The target is a peptidylprolyl isomerase from flowering plants (Mesangiospermae).

Target sequence: MGISPLMVMWLVAIHYYGRLAAKQGWRFDSTYDHKDETGEPIPFSFILGSGKVISGIESAVRSMKVGGLRRVIIPPSQGYQNTSQEPLPPNYFDRQRLFTTIFNPTRLANGEGATLGTVIFDIELVSLRHL

Starting minibinder: EEEISDEEYAELLRAFDSFEAAEAAVARWIAKRDPAVYDYEIDRSGDDLYSITFSREGKPKYTAELLEKDGKFYVVRIRRRR

This is the structural model for those sequences.
Amino acid sequence: MGISPLMVMWLVAIHYYGRLAAKQGWRFDSTYDHKDETGEPIPFSFILGSGKVISGIESAVRSMKVGGLRRVIIPPSQGYQNTSQEPLPPNYFDRQRLFTTIFNPTRLANGEGATLGTVIFDIELVSLRHL
Amino acid sequence: EEEISDEEYAELLRAFDSFEAAEAAVARWIAKRDPAVYDYEIDRSGDDLYSITFSREGKPKYTAELLEKDGKFYVVRIRRRR
């Protein structure tokens, strides 16, 4: 598969708060907690359409303007499909708690799969750069 | 808007320990019944009354009304816009 000369690639940077609905809105990650050496929050960067980020976030970002804020509820079908999709909590225990909840085999067998992976994201679009 | 009968959200008719817990429970209920990405906005409609409006593509689809009483939160009603 090749990239068409008409394809436009965008480098996106966002700030976010991520919460898990199945854990009473537990905040599993926030870029505002990821600080550089000067104490400034480090935004999360990704290439739009790369397939690395959960599709609910990509969908939300496509309709945003720089400086815009959205608070979105993302259903499981557009949330985490596996343990490799970003954004990933940097803390190992938070990652484990998140994914052991979403992919809990007992709860999935009990029919909770339609709701277990529901995530709530507050998203700020920090920058958008054409590549 | 039409009011959704209490039987349809009976699992939400309980005391929640925080606004965030009630919010999360409503979000899961919506994801189960009408899965999509929603924006939502919280408005305070009285001293102890809150409303959460869930919108899809800029169009309101659901409103959940919450009551705070004695440090607990209760889902009072859910309405749907056609």
């Amino acid at each position: 598969m090749g990239i068409s000369p008409l394809m436009v690639m965008w480098l996106v940077a966002i700030h976010y708060y991520g919460r898990l609905a199945a854990k009473q809105g537990w905040r599993f990650d926030s870029t505002y907690d990821h600080k550089d050496e000067t104490g400034e929050p480090i935004p999360f960067s990704f290439i739009l359409g790369s397939g690395k980020v959960i599709s609910g976030i990509e969908s939300a970002v496509r309709s945003m303007k720089v400086g815009g804020l959205r608070r979105v509820i993302i259903p499981p079908s557009q949330g985490y499909q596996n343990t490799s999709q970003e954004p990933l909590p940097p803390n190992y225990f938070d990652r484990q708690r998140l994914f052991t909840t979403i992919f809990n085999p007992t709860r999935l067998a009990n029919g909770e799969g339609a709701t277990l992976g529901t995530v709530i994201f507050d998203i700020e679009l920090v920058s958008l750069r054409h590549l | 808007e039409e009011e959704i009968s209490d039987e349809e959200y009976a699992e939400l008719l309980r005391a929640f320990d925080s606004f965030e817990a009630a919010e999360a429970a409503v979000a899961r209920w919506i994801a189960k019944r009408d899965p999509a990405v929603y924006d939502y906005e919280i408005d305070r409609s009285g001293d102890d009354l809150y409303s959460i409006t869930f919108s899809r593509e800029g169009k309101p689809k659901y409103t959940a009304e919450l009551l705070e009483k004695d440090g607990k939160f209760y889902v009072v009603r859910i309405r749907r816009r056609r």

All structures and binding effects described here are computed predictions, not measurements.

What happens when the starting binder, our first template, receives Glu20Asp/Glu23Asp/Tyr38Leu?

Prediction: Binding is expected to weaken greatly, and no reliable complex emerges. In the template, helix residue Glu23 forms a salt bridge with target Arg19, which Glu20 only grazes. Aspartate keeps the charge but shortens the reach, a possible cost, although no mutation is isolated.

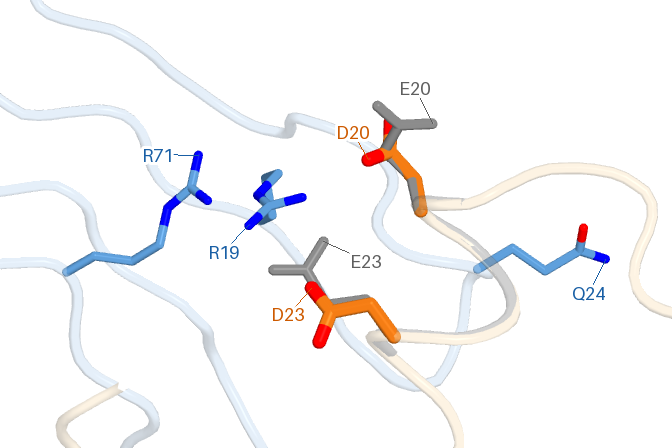
Glu20Asp/Glu23Asp near target Arg19, Gln24 and Arg71, with old side chains gray, new ones orange and target residues blue. The close-ups each come from a single predicted structure, whose polar contacts are dashed; the description keeps to bonds found in a majority of the models.

How does Glu23Arg/Tyr38Phe/Phe54Tyr fare?

Prediction: It is far inferior by the score, with no dependable pose. Arginine at binder position 23 may repel target Arg19, while Phe54Tyr adds a polar hydroxyl to a ring that rests against the target's hydrophobic Ile73.

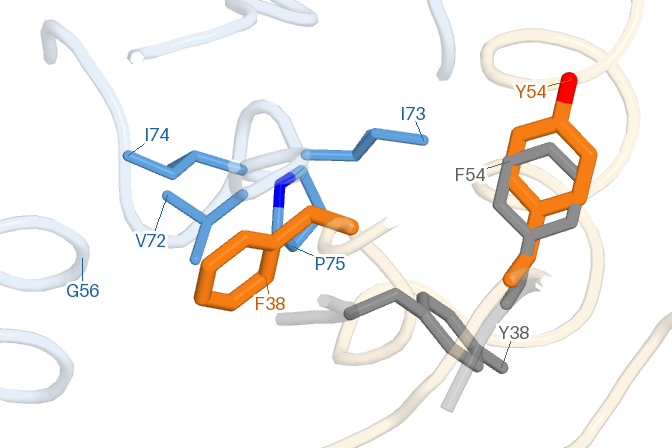
Tyr38Phe/Phe54Tyr beside target Val72, Ile73 and Pro75.

What about Glu23Asp/Pro35Ile/Asp39Lys?

Prediction: The variant is modelled to bind much more weakly and cannot be placed with confidence. Binder Asp39 pairs with target Arg70, so lysine plausibly turns attraction into repulsion. The replaced proline only brushes target Pro75, but may shape its own loop.

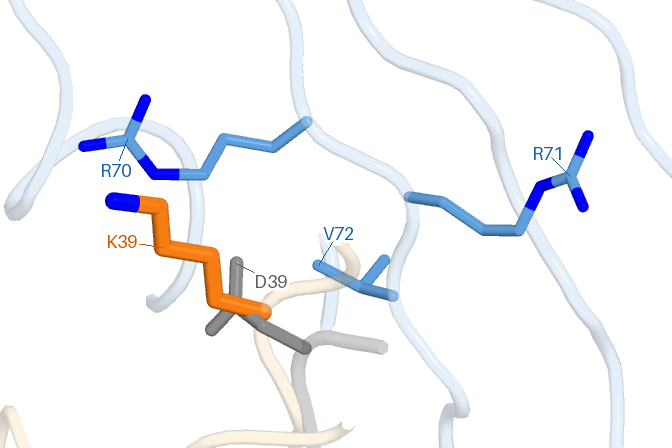
Asp39Lys with target Arg70, Arg71 and Val72.

Does Glu23Asp/Arg28Ile/Tyr38Leu help or hurt?

Prediction: It is predicted to be very damaging, leaving the binding mode unresolved. The template's Arg28 lies against target Ala21 and Ala22, hydrogen-bonds to Thr115 and pairs with Glu112, though it also approaches the like-charged Arg107. Isoleucine cannot make those polar contacts, but the other mutations could equally be responsible.

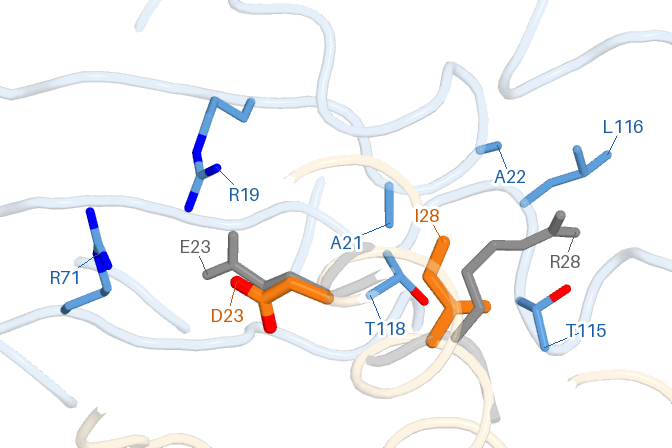
Arg28Ile/Glu23Asp near target Arg19, Ala21, Ala22 and Thr115.

What would you expect from Glu20Leu/Arg28Phe/Tyr40Trp?

Prediction: Computed binding weakens sharply, with no trustworthy pose. Tyr40, on the binder's first strand, hydrogen-bonds to target Arg19 and Arg71 and nestles against Val72, Ile73 and Ile120. Bulky rings at binder positions 28 and 40 may fit poorly.

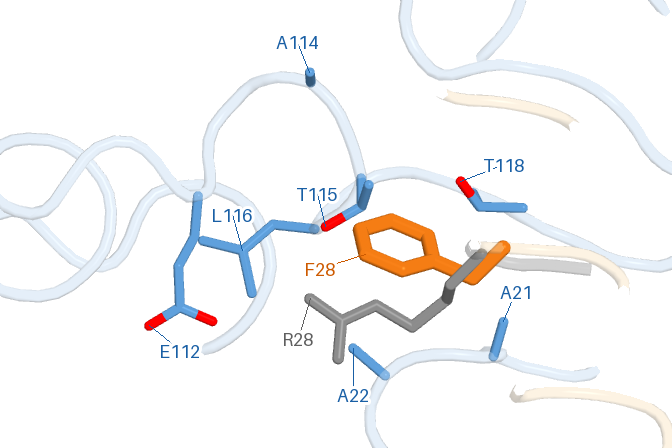
Arg28Phe among target Ala21, Ala22, Glu112 and Thr115.

And from Tyr38Leu/Tyr40Glu/Leu49Arg?

Prediction: This variant is much inferior by the score, and its placement is uncertain. The binder gives up the Tyr40 ring and its packing surface. Its Leu49 has no steady target contact, so any effect of arginine there may come through the fold.

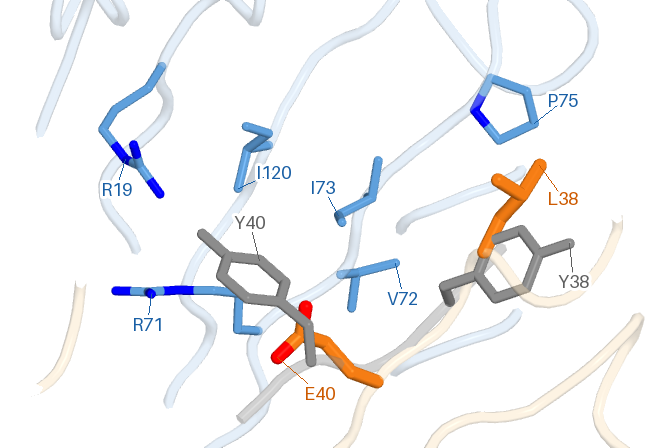
Tyr40Glu/Tyr38Leu facing target Arg19, Arg71 and Ile73.

Where does Glu20Phe/Lys32Asn/Tyr40Lys lead?

Prediction: It is expected to bind far more weakly, without a settled pose. Lysine at binder position 40 would bring positive charge toward target Arg19 and Arg71, and the shorter Asn32 might no longer reach target Thr115.

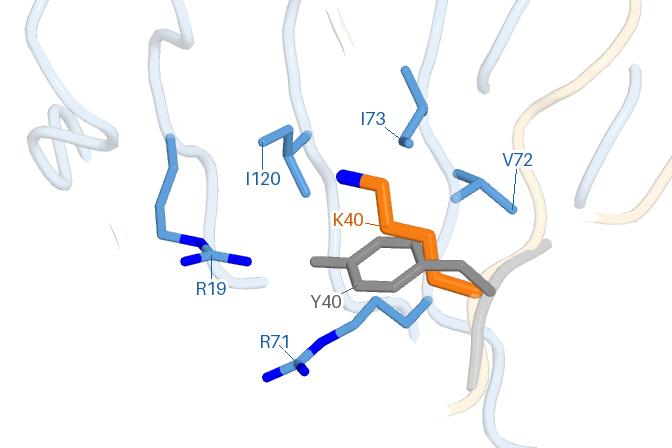
Tyr40Lys near target Arg19, Arg71 and Ile120.

What does Glu20Arg/Glu23His/Arg28Glu do?

Prediction: The set is predicted to be severely damaging and yields no credible complex. It removes both binder acids near target Arg19 and puts an acid near target Glu112, so mismatched charges are a reasonable inference.

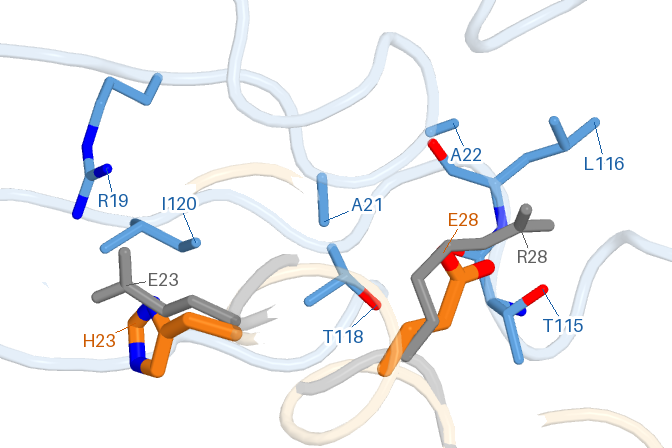
Arg28Glu/Glu23His with target Arg19, Ala21 and Thr115.

How does Ala24Gly/Tyr38Asn/Tyr40Met compare with the template?

Prediction: It is predicted to be tolerated, ranking about level, and the template stays. Binder Asn38 and Met40 keep the backbone hydrogen bonds to target Ile73 and Arg71, which need no particular side chain. Methionine loses tyrosine's side-chain hydrogen bonds but still meets target Arg71, Ile73 and Ile120. Binder Gly24 makes little contact, and packing gains and losses elsewhere may cancel.

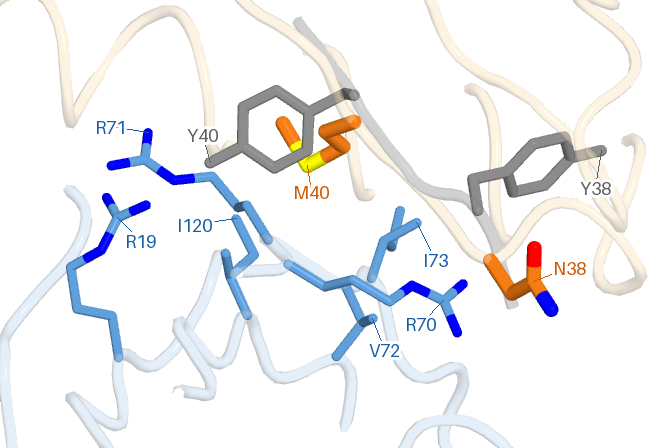
Tyr40Met/Tyr38Asn along target Arg71, Val72 and Ile73.

What follows from Glu20Lys/Ala36Gly/Asp39Pro?

Prediction: Modelled binding is far weaker, and no pose is convincing. Proline removes the salt bridge from binder position 39 to target Arg70. It may also distort the strand between the two binder residues that bond to the target's backbone.

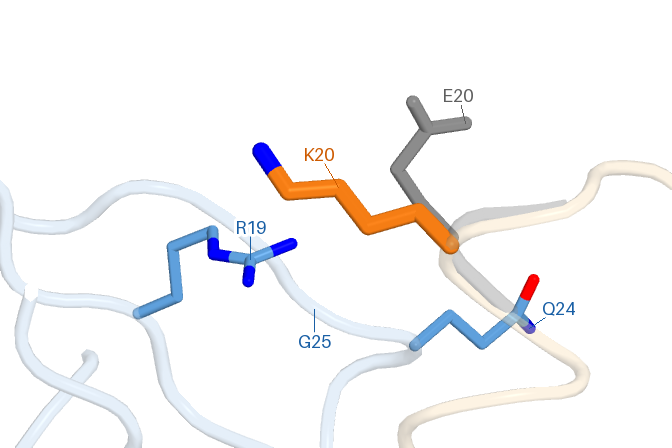
Glu20Lys beside target Arg19, Gln24 and Gly25.

What of Ala24Gly/Tyr38Leu/Glu68Lys?

Prediction: It is superior by the score and becomes the template. Binder Leu38 keeps the backbone bond to target Ile73, Gly24 only skims target Ala21, and Lys68 makes no steady contact. In the binder's loop, Pro35 gains a backbone hydrogen bond to target Gln78, and Val37 meets target Ile74. Binder Arg28 loses both its bridge to target Glu112 and its closeness to Arg107. A small shift in seating may explain the gain, but no single mutation earns the credit.

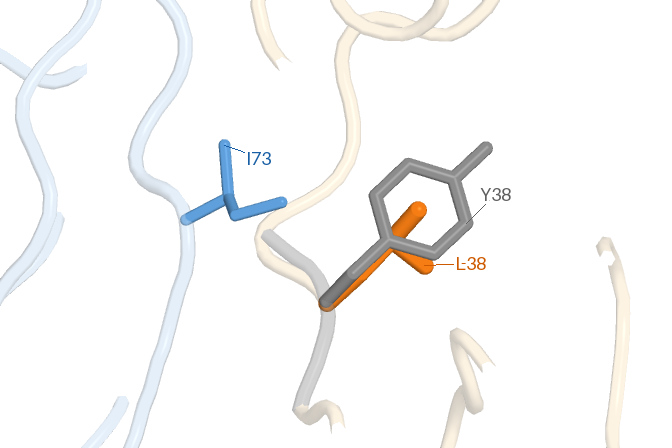
Tyr38Leu next to target Ile73.

On this template, how does Glu20Asp/Ala31Asn/Tyr40Glu do?

Prediction: It is predicted to weaken binding greatly, with no reliable arrangement. Binder Ala31 sits against target Pro75 and Thr118, where a larger, polar asparagine may be awkward. The Tyr40 hydroxyl, a partner for target Arg19, also disappears.

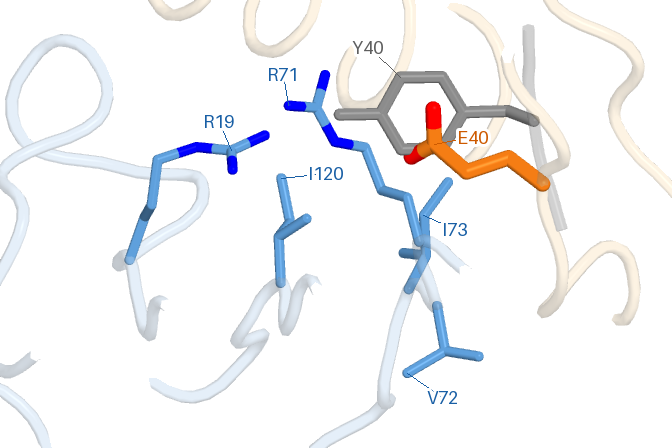
Tyr40Glu with target Arg19, Arg71 and Ile73.

And Ala31Asn/Ala36Lys/Tyr40Glu?

Prediction: By the score it is far inferior, and its pose is undetermined. Binder Ala36 has only glancing contact with target Ile73, Pro75 and Gln78. Suspicion falls on the mutations shared with the previous variant, but these results cannot separate them.

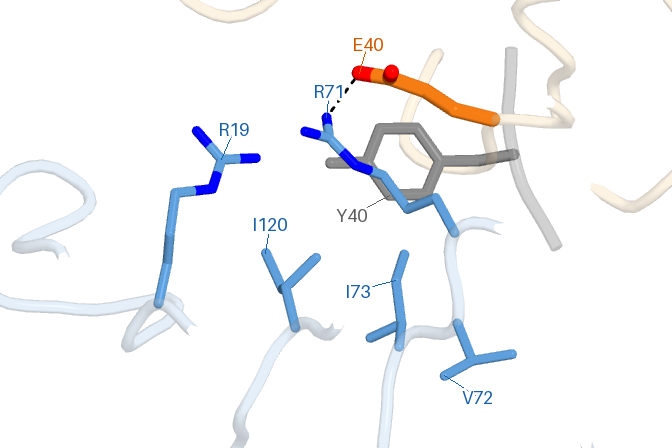
Tyr40Glu near target Arg71, Val72 and Ile120.

What happens with Arg28Ile/Tyr40Glu/Arg44Gln?

Prediction: This variant is predicted to bind more tightly and becomes the template. Binder Ile28 loses the hydrogen bond to target Thr115 but still packs against Ala21, Ala22 and Thr115, suggesting that nonpolar contact suffices there. Binder Glu40 keeps its backbone bond to target Arg71 and its packing with Arg71 and Ile73, while losing Arg19 and Ile120. Binder Glu23 now touches target Ile120 and adds a salt bridge to Arg71, and Gln44 stays off the interface. Both Arg28Ile and Tyr40Glu also appear in inferior variants, so their context evidently matters.

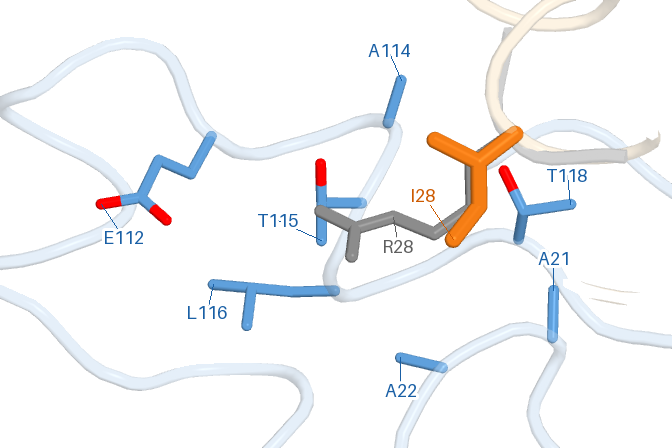
Arg28Ile among target Ala21, Ala22 and Thr115.

How does this template respond to Ile4Leu/Glu23Asp/Ala36Lys?

Prediction: The mutations are predicted to be highly damaging, and the complex becomes uncertain. Binder Ile4 and Ala36 have little or no target contact, whereas Glu23 engages target Arg19, Arg71 and Ile120. Shortening it is a plausible cause, though not an isolated one.

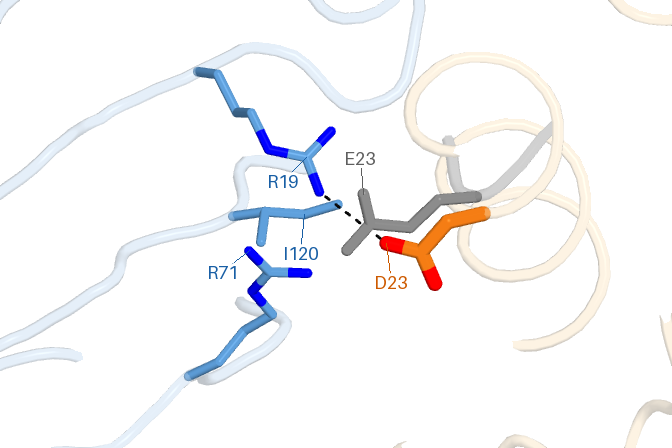
Glu23Asp with target Arg19, Arg71 and Ile120.

What about Glu23Asp/Ala31Asn/Ile78Val?

Prediction: It is inferior by the score. Binder Asp23 keeps the salt bridges but loses target Ile120, and Glu40 loses target Ile73. Binder Asn31 hydrogen-bonds to target Thr118 and touches Pro75, while Val78 makes no steady contact. Charge pairing apparently is not enough, and the lost packing may outweigh the new contacts.

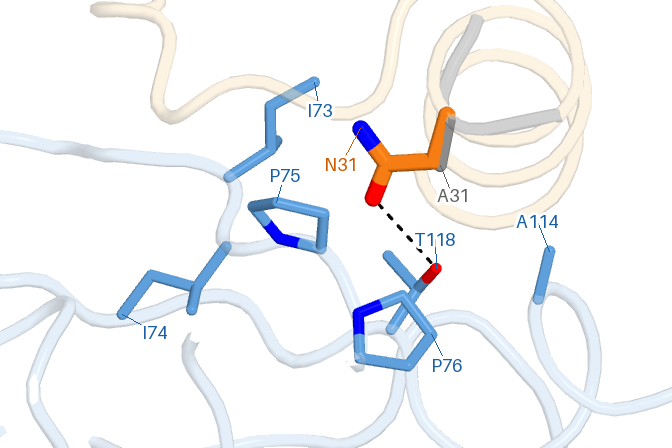
Ala31Asn near target Pro75 and Thr118.

Which way does Asp17Tyr/Glu20Leu/Ile28Met go?

Prediction: It is expected to bind more weakly. Binder Met28 touches the same target residues as isoleucine, Leu20 remains peripheral, Tyr17 loses a faint contact with target Gln24, and Lys32 regains target Thr115. These contacts do not explain the decline.

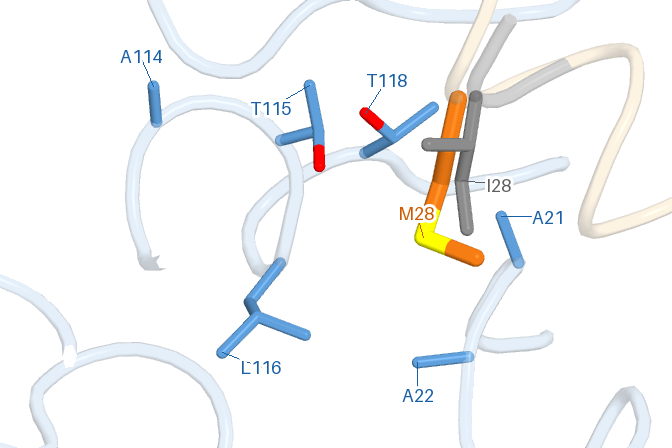
Ile28Met beside target Ala21, Ala22 and Thr115.

What is the effect of Asp17Ser/Ala21Leu/Lys32Glu?

Prediction: Computed binding weakens greatly, leaving no dependable pose. The binder's Ala21 rests against target Gln24, where leucine may be too large. Lys32Glu also reverses a charge near target Ala114 and Thr115, so the cause remains open.

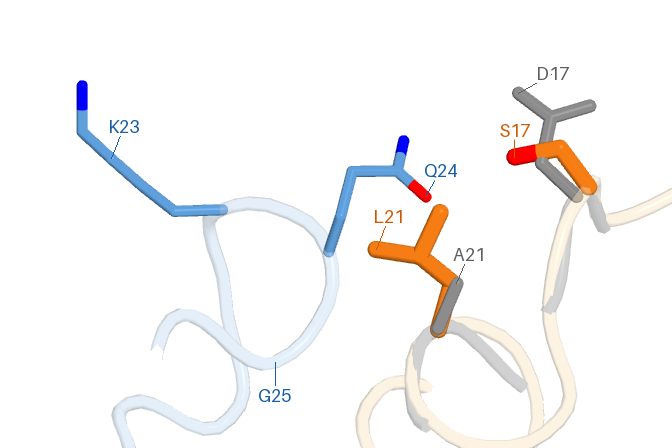
Ala21Leu/Asp17Ser near target Lys23, Gln24 and Gly25.

The best design carries Ala24Gly/Arg28Ile/Tyr38Leu/Tyr40Glu/Arg44Gln/Glu68Lys. It is far superior to the start by the score, and its interface is modelled with confidence.

Final sequence: EEEISDEEYAELLRAFDSFEAAEGAVAIWIAKRDPAVLDEEIDQSGDDLYSITFSREGKPKYTAELLKKDGKFYVVRIRRRR

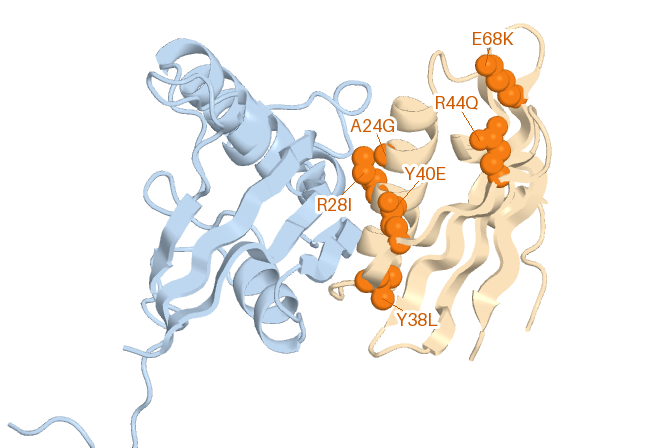
The final complex, with the target pale blue, the binder pale orange and side chains that differ from the start as orange spheres.

So what does this target want from a binder? The predictions favor a strand whose positions 38 and 40 bond through the backbone to target Ile73 and Arg71, with Asp39 between them pairing with target Arg70. Side chains at 38 and 40 have some latitude: the best design uses leucine and glutamate, both packed against target Ile73. Binder Pro35, Val37 and Phe54 extend this nonpolar contact.

On the binder's helix, the predictions favor glutamate at 23, acidic for target Arg19 and Arg71 and long enough to reach Ile120. They also favor isoleucine at 28, against target Ala21, Ala22 and Thr115, and small residues at binder positions 21, 24, 27 and 31.

They argue against positive charge facing the target's arginines, a shorter acid at 23, proline in the strand and added bulk at 21 or 31. Every variant replacing binder Glu20 also falls behind, despite that residue's faint contacts. Because all mutations come in groups, each preference remains an inference.